Side-chain replacements in a minibinder against 4-oxalocrotonate tautomerase

The target was a bacterial 4-oxalocrotonate tautomerase, an enzyme that shifts protons within its substrate. The starting design was a minibinder of 90 residues.

Target sequence: MPHIVVHLSGQPDAALTRKTVDTVAELTQSVLGKQLPVIAVTVQYIAADAWFIGGQSLAALGKSAFHLDISITDETNTKAEKARYLREVHAAMARLRPDLHEVSYIHVIDARGAAYGYGGKTQEYRHQQAGV

Starting binder: VEEFFANLSPEYRRAVVEIGRRAKEEHPGDIYAFRRAFFAAIKDFFSRNDSPEARAAKAILDAIRGPDDDNFILVLRGLSRTFFGKYYLN

This is the structural model for those sequences.
Amino acid sequence: MPHIVVHLSGQPDAALTRKTVDTVAELTQSVLGKQLPVIAVTVQYIAADAWFIGGQSLAALGKSAFHLDISITDETNTKAEKARYLREVHAAMARLRPDLHEVSYIHVIDARGAAYGYGGKTQEYRHQQAGV
Amino acid sequence: VEEFFANLSPEYRRAVVEIGRRAKEEHPGDIYAFRRAFFAAIKDFFSRNDSPEARAAKAILDAIRGPDDDNFILVLRGLSRTFFGKYYLN
Repeated sequence: MPHIVVHLSGQPDAALTRKTVDTVAELTQSVLGKQLPVIAVTVQYIAADAWFIGGQSLAALGKSAFHLDISITDETNTKAEKARYLREVHAAMARLRPDLHEVSYIHVIDARGAAYGYGGKTQEYRHQQAGV
Repeated sequence: VEEFFANLSPEYRRAVVEIGRRAKEEHPGDIYAFRRAFFAAIKDFFSRNDSPEARAAKAILDAIRGPDDDNFILVLRGLSRTFFGKYYLN
């Protein structure tokens, strides 16, 4: 059920996009226990001279950055899993981009089951359809 | 916690399944009302049983302060491994 939006600094780079998507999808499976067929990832690039940290552009700093928003159904992952996800995603992105700025944000968004879903159905609806 | 509830004895497993079925009938389409009713009912069930397994279950359940407690999710996940639908895993 994860909906993931990734912003990467710099110019579009198909190889980096592929590696980022593969890395994020793998960690979303291994750390958060989500199922690959419903993991949706989008990647957008923001020019290094349009991304500012501490009042300086990434271009001026000579750094890269990312921002990742992941939406998950509320009450499906522990705080420990979320903390591990933040840690492991940041570490993996730092390996992909050794010039990664420390101030790259990950936001795990707990979505209310009645207000979140895919395929035209809420997660609350899918809960009702599941067996006991 | 998770492993404990994934491996409930058959007698307790059957009781928990029936409690879950009734809670879902009473709270159709409301996952949060279902979860509250379900947790209250299994806590009550284990409190009425005098076995080492029931006492261990009760101790775990009594310590859960709410959905922000990681054990709240670990109980649901353990139960979902063996007889609930997979929605608690995703």

The site had two main parts: a target loop around E75 running into a helix at K79, and a helix and tail from about E124 to V132. Every structure and every effect on binding described here was computed, not measured. Each candidate was made from, and compared with, the best design up to that point, called the baseline. Replacements were always in the binder.

1. Replacing D with W at position 70 gave a large predicted loss. Binder D70, in the fifth helix, had rested against target T78 and K79 and hydrogen-bonded to the backbone of K79 and A80. A carboxylate suits the exposed backbone NH groups at the start of a helix. Tryptophan cannot accept those bonds, which may be why the candidate had no reliable bound pose.

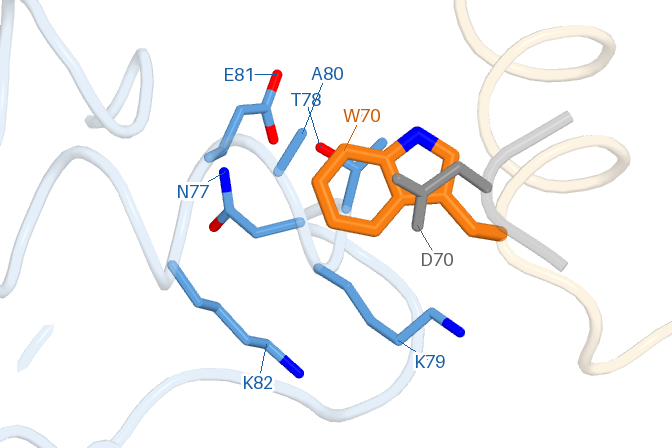
D to W at position 70, overlaid on the baseline pose near target T78, K79 and A80, with the old side chain gray, the new one orange and target residues blue. Here and below, any dashes link polar atoms that lie close in one sampled model; the text counts only contacts that most of the models share.

2. With I changed to M at position 73, in the same helix, the modelled interaction got weaker. Isoleucine had lain along the target loop from E75 to T78, whereas methionine reached only E75 and T76. Binder L74 also lost contact with target T78, and binder I31 its packing against target E124. The branched side chain probably fitted this surface better.

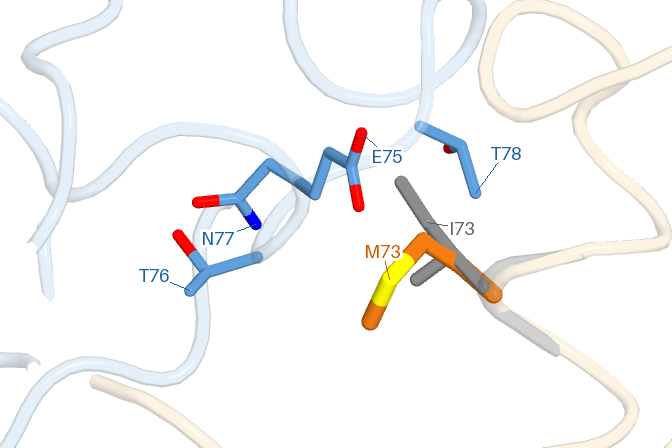
I to M at position 73, beside target E75, T76, N77 and T78.

3. Combining P to Q at position 67 with D to S at position 70 made a poorer predicted binder. The loop proline had touched target E75, and the aspartate had bonded to the backbone of target K79 and A80. The candidate could not be placed confidently, and either replacement might have been responsible.

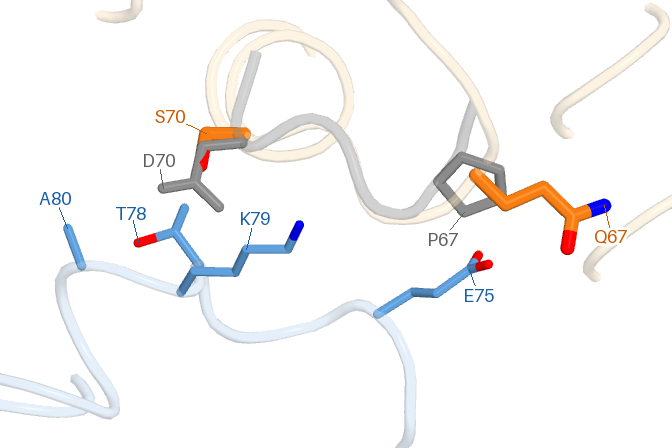
P to Q at position 67 and D to S at position 70, near target E75, T78, K79 and A80.

4. Exchanging I for S at position 31 was predicted to be deleterious. This residue in the third helix had packed against target E124 and H127 while its backbone hydrogen-bonded to E124. No dependable pose emerged with serine, which keeps the backbone but presumably offered too little nonpolar surface.

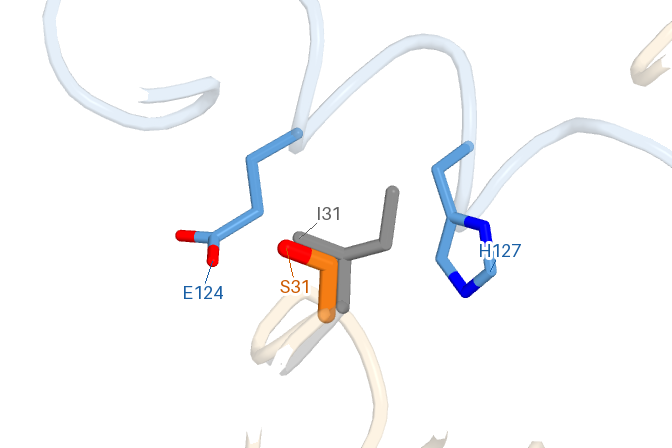
I to S at position 31, overlaid on the baseline pose beside target E124 and H127.

5. The candidate with D to Y at position 70 was predicted to bind far more weakly. As with tryptophan, its pose was uncertain. Tyrosine's hydroxyl can hydrogen-bond, but at the far end of a ring it seemed a poor substitute for a short carboxylate at the backbone of target K79 and A80.

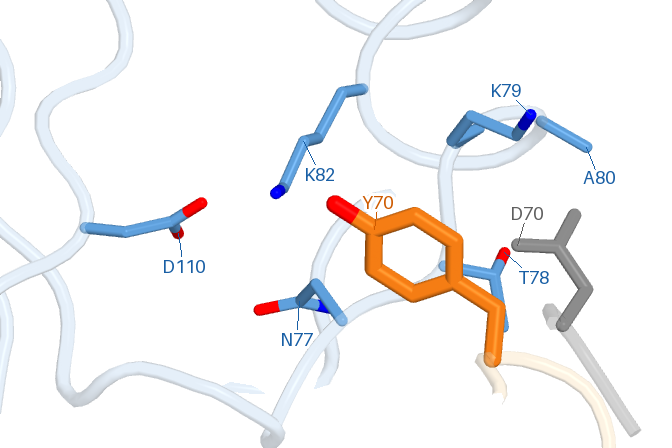
D to Y at position 70, near target T78, K79 and A80.

6. Changing D to E at position 30 gave a large predicted gain. The aspartate, in a binder loop, had sat close to the like charge of target E124, which glutamate only grazed. The extra methylene probably let the carboxylate move away and eased the repulsion. Binder R36 gained a salt bridge to target E75, and binder Y32 a hydrogen bond to the backbone of target D74, although binder P67 and I73 lost some packing. This candidate became the baseline.

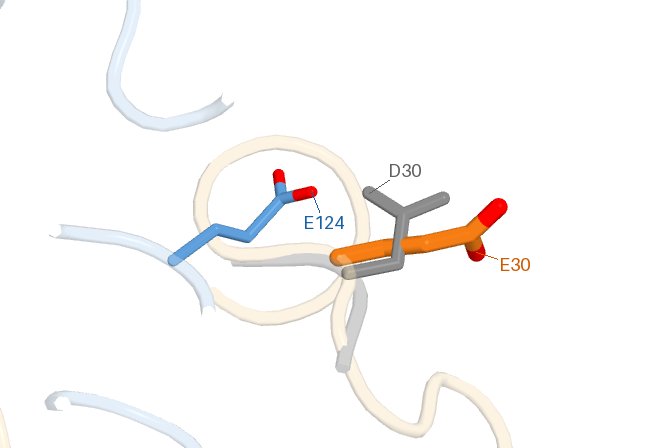
D to E at position 30, beside target E124.

7. Replacing L with P at position 74 and R with Q at position 77 made the modelled interaction much weaker. Leucine had covered target T78, while arginine had bonded to the backbone of target T76 and formed a salt bridge with E81. No convincing pose remained. Proline could have disrupted the fifth helix and glutamine lacks the charge, but their effects were not separated.

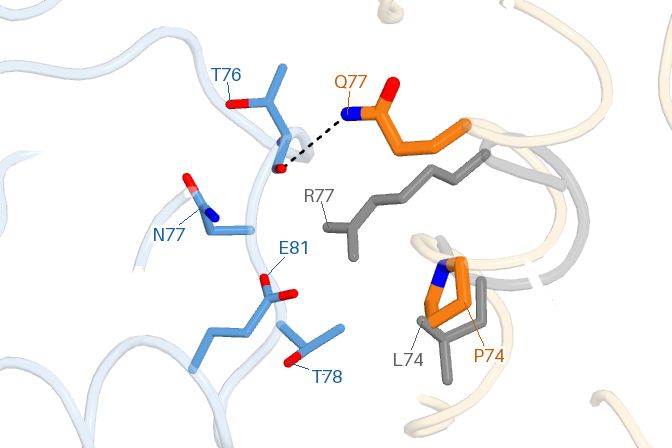
L to P at position 74 and R to Q at position 77, near target T76, T78 and E81.

8. Y to Q at position 87 was predicted to be beneficial. In the baseline, this loop tyrosine had packed against target A130, G131 and V132, with its backbone bonded to H127. Glutamine made no lasting target contact. Binder Y88 now packed against target H127 and binder I31 against G113, while I31 lost its backbone bond to target E124 and binder K24 its contact with V132. These shifts did not clearly explain the gain. The replacement was carried forward alongside E30.

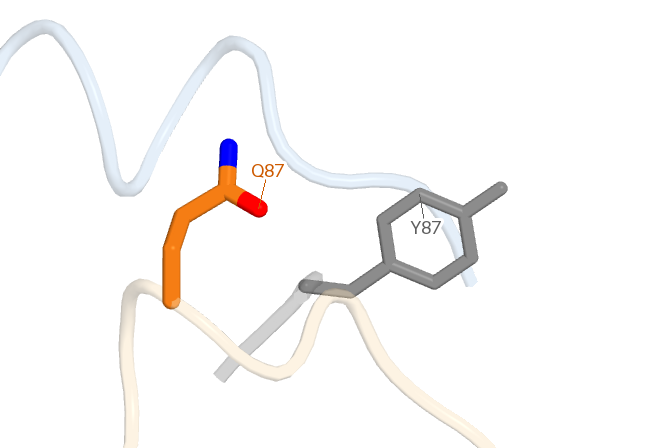
Y to Q at position 87, with the earlier binder overlaid on the new pose and no target residue near enough to draw.

9. Swapping F for R at position 72 produced a much poorer predicted binder. Phenylalanine, in the fifth helix, had scarcely reached target E75. Arginine formed a salt bridge with it, but the bridge from binder R36 disappeared. The new pairing may merely have displaced an existing one, while giving up a ring that could have supported the binder's fold.

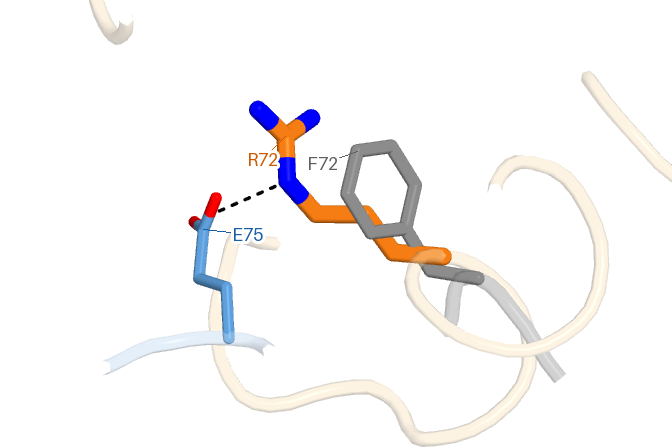
F to R at position 72, beside target E75.

10. Together, F to L at position 34 and I to R at position 73 caused a large predicted loss. Phenylalanine, in the third helix, had packed against target H127; leucine only brushed Q128. Arginine gained a salt bridge to target D74 and a bond to the backbone of N77, but gave up isoleucine's packing against N77 and T78 and approached the like charge of K82. Binder K24 also lost its bonds to the target backbone. Either replacement could have done the damage.

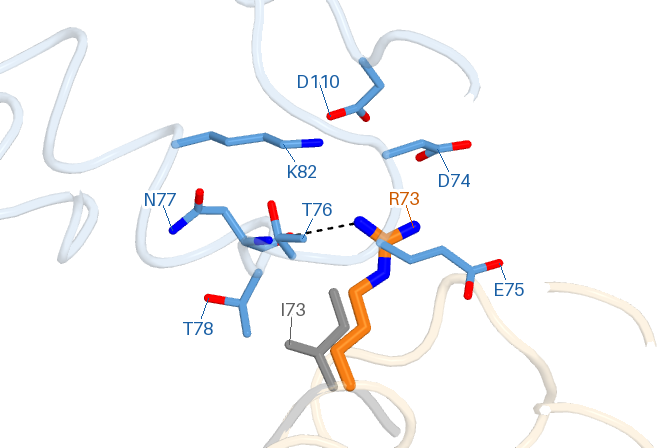
I to R at position 73, near target D74, E75, N77 and K82.

11. A candidate carrying K to R at position 24 and D to Q at position 70 was predicted to bind far more weakly. Lysine, in the second helix, had hydrogen-bonded to the backbone of target H127 and A130. The pair could not be positioned reliably. Losing D70 fitted the earlier pattern, so this said little about arginine itself.

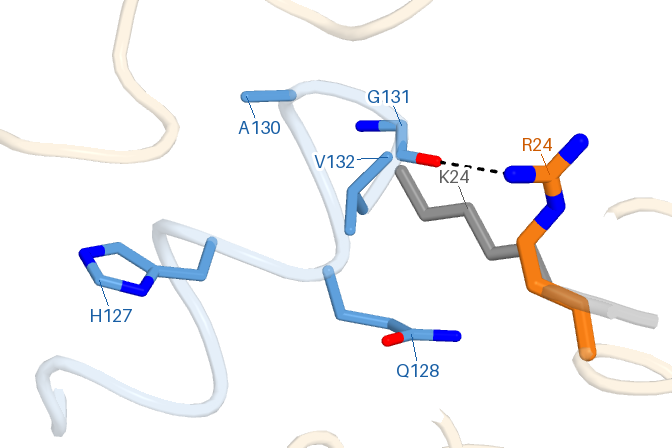
K to R at position 24, near target H127, Q128 and A130.

12. D to L at position 70 was predicted to be strongly deleterious, and again the pose was unresolved. Leucine resembles aspartate in shape but cannot accept hydrogen bonds from the backbone of target K79 and A80. This suggested that the carboxylate's chemistry mattered, beyond the room available.

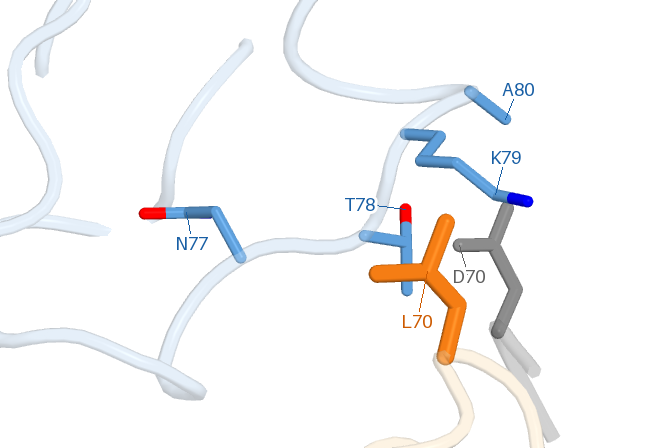
D to L at position 70, overlaid on the baseline pose near target T78, K79 and A80.

13. After D was replaced with S at position 68, the modelled interaction got much weaker. Both residues bonded to target K79 through the backbone of this binder loop, so the local contact did not explain the loss. Farther away, binder K24 and F34 lost contacts with target H127, though binder I31 and Q87 gained backbone bonds. Aspartate may have helped shape the loop.

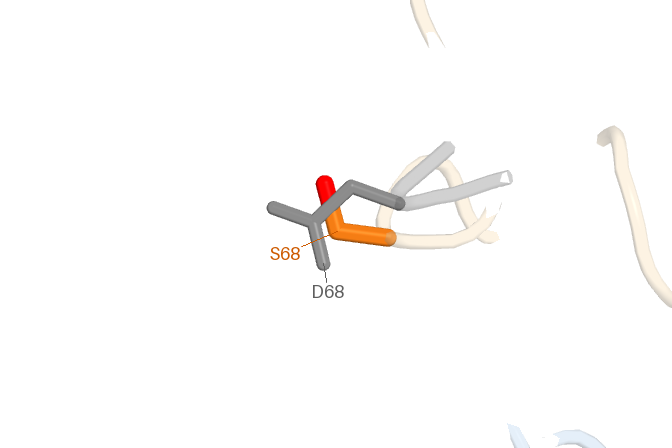
D to S at position 68, with no target residue near enough to draw.

14. F to L at position 84, paired with Y to F at position 88, brought a predicted loss. At the end of the fifth helix, leucine kept phenylalanine's contact with target V132. In the following loop, F88 still packed against target H127 but lost tyrosine's hydrogen bond to it and its contact with A130. The missing hydroxyl was a plausible cause, though it was not tested alone.

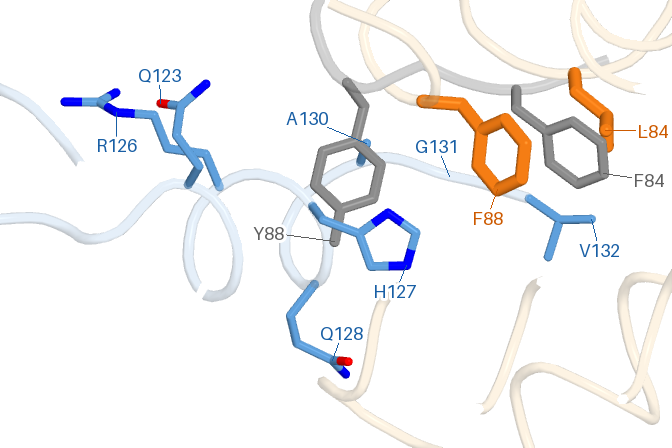
F to L at position 84 and Y to F at position 88, near target H127, A130 and V132.

15. Changing R to K at position 36 made a far poorer predicted binder. From the third helix, arginine had formed a salt bridge with target E75, whereas lysine held no stable target contact. Binder Y32 also lost its packing against target D74. The charge was unchanged, so arginine's reach and broad guanidinium group probably mattered.

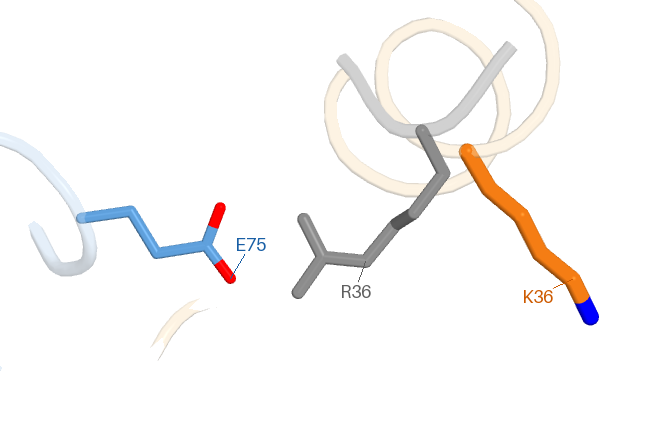
R to K at position 36, beside target E75.

16. With S to E at position 80 and N to R at position 90, the candidate was predicted to bind more tightly. Serine, in the fifth helix, had made no consistent target contact; glutamate hydrogen-bonded to target H127. The terminal asparagine had only skimmed the target, but arginine formed a salt bridge with E81, bonded to the backbone of L32, and used its own backbone to bond to K34. Binder F84 gained packing against target H127 as binder Y88 lost it. Either replacement could have supplied the gain, and both entered the baseline.

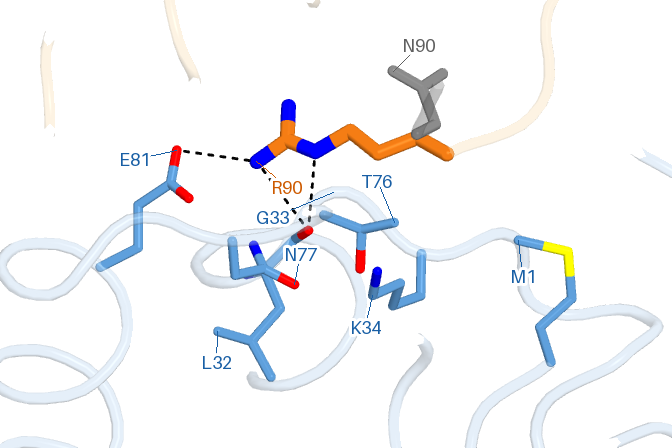
N to R at position 90, near target L32, K34 and E81.

17. L to A at position 74 weakened the modelled interaction. Leucine had packed against target T78, and alanine appeared too short to do so. Binder I73 also lost contact with target N77, and the hydrogen bonds from binder E80 to target H127 and from binder R90 to target L32 disappeared.

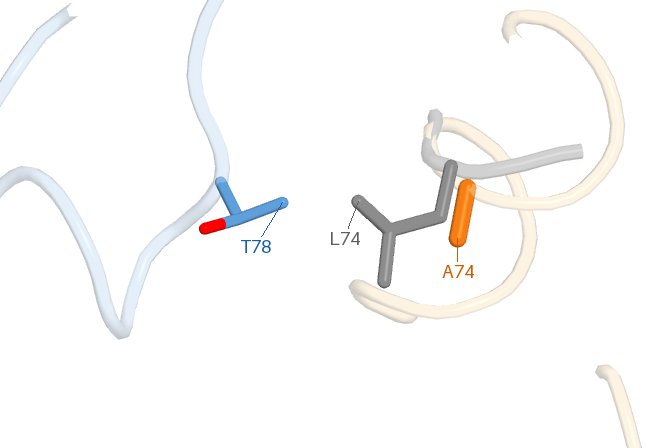
L to A at position 74, beside target T78.

18. K to F at position 24, with L to F at position 74, gave a large predicted loss. F24 packed against target H127 and Q128 but could not reproduce lysine's hydrogen bonds to the backbone of Q128 and A130. F74 retained the contact with target T78, while binder E80 lost its bond to H127. Losing lysine's bonds was a likely cause, but the larger residue at 74 could also have contributed.

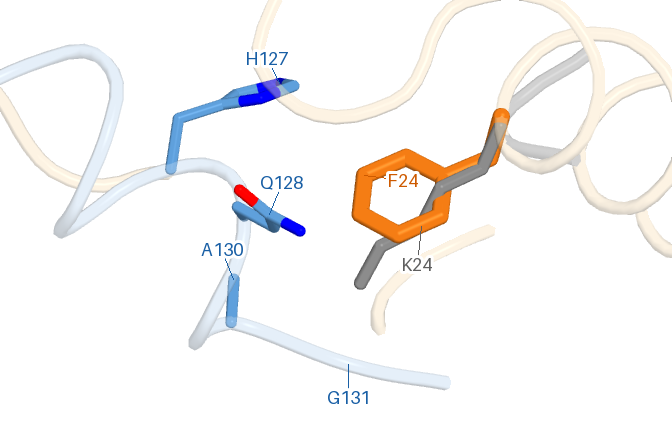
K to F at position 24, near target H127, Q128 and A130.

The best design was candidate 16, carrying D to E at position 30, Y to Q at position 87, S to E at position 80 and N to R at position 90. It was predicted to bind far more tightly than the starting design, with a confidently modelled interface.

Final binder: VEEFFANLSPEYRRAVVEIGRRAKEEHPGEIYAFRRAFFAAIKDFFSRNDSPEARAAKAILDAIRGPDDDNFILVLRGLERTFFGKQYLR

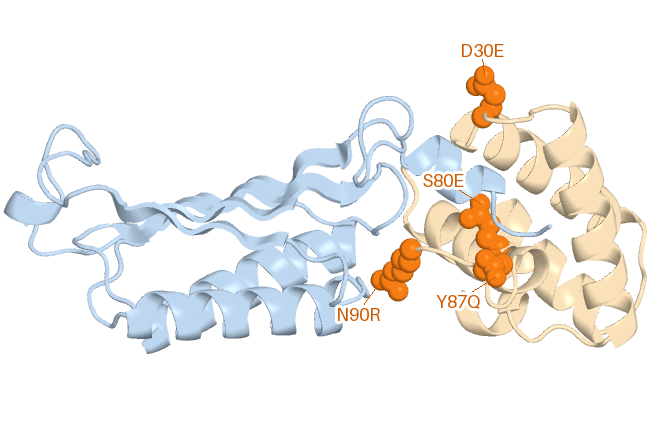
The final complex, with the target pale blue, the binder pale orange and the side chains that differ from the start as orange spheres.

Along the target's E75 loop and the adjoining helix, the predictions favored aspartate at binder position 70 to meet the backbone of K79 and A80, with isoleucine at 73 and leucine at 74 covering the loop. Arginine at 36 was preferred to lysine for reaching target E75. Binder Y32, R35 and R77 also held this region, although none was changed alone.

Around target E124 and H127, the predictions favored nonpolar bulk at binder position 31, glutamate over aspartate at 30, and glutamine over tyrosine at 87. Support for K24, F34, F84 and Y88, and for adding E80 and R90, came only from paired replacements.

The predictions argued against removing the aspartate at 68 or 70, shrinking the side chains at 31 or 74, and crowding target E124 with negative charge. They also gave no support to adding a salt bridge at the cost of existing contacts, as happened in the candidates with arginine at 72 or 73.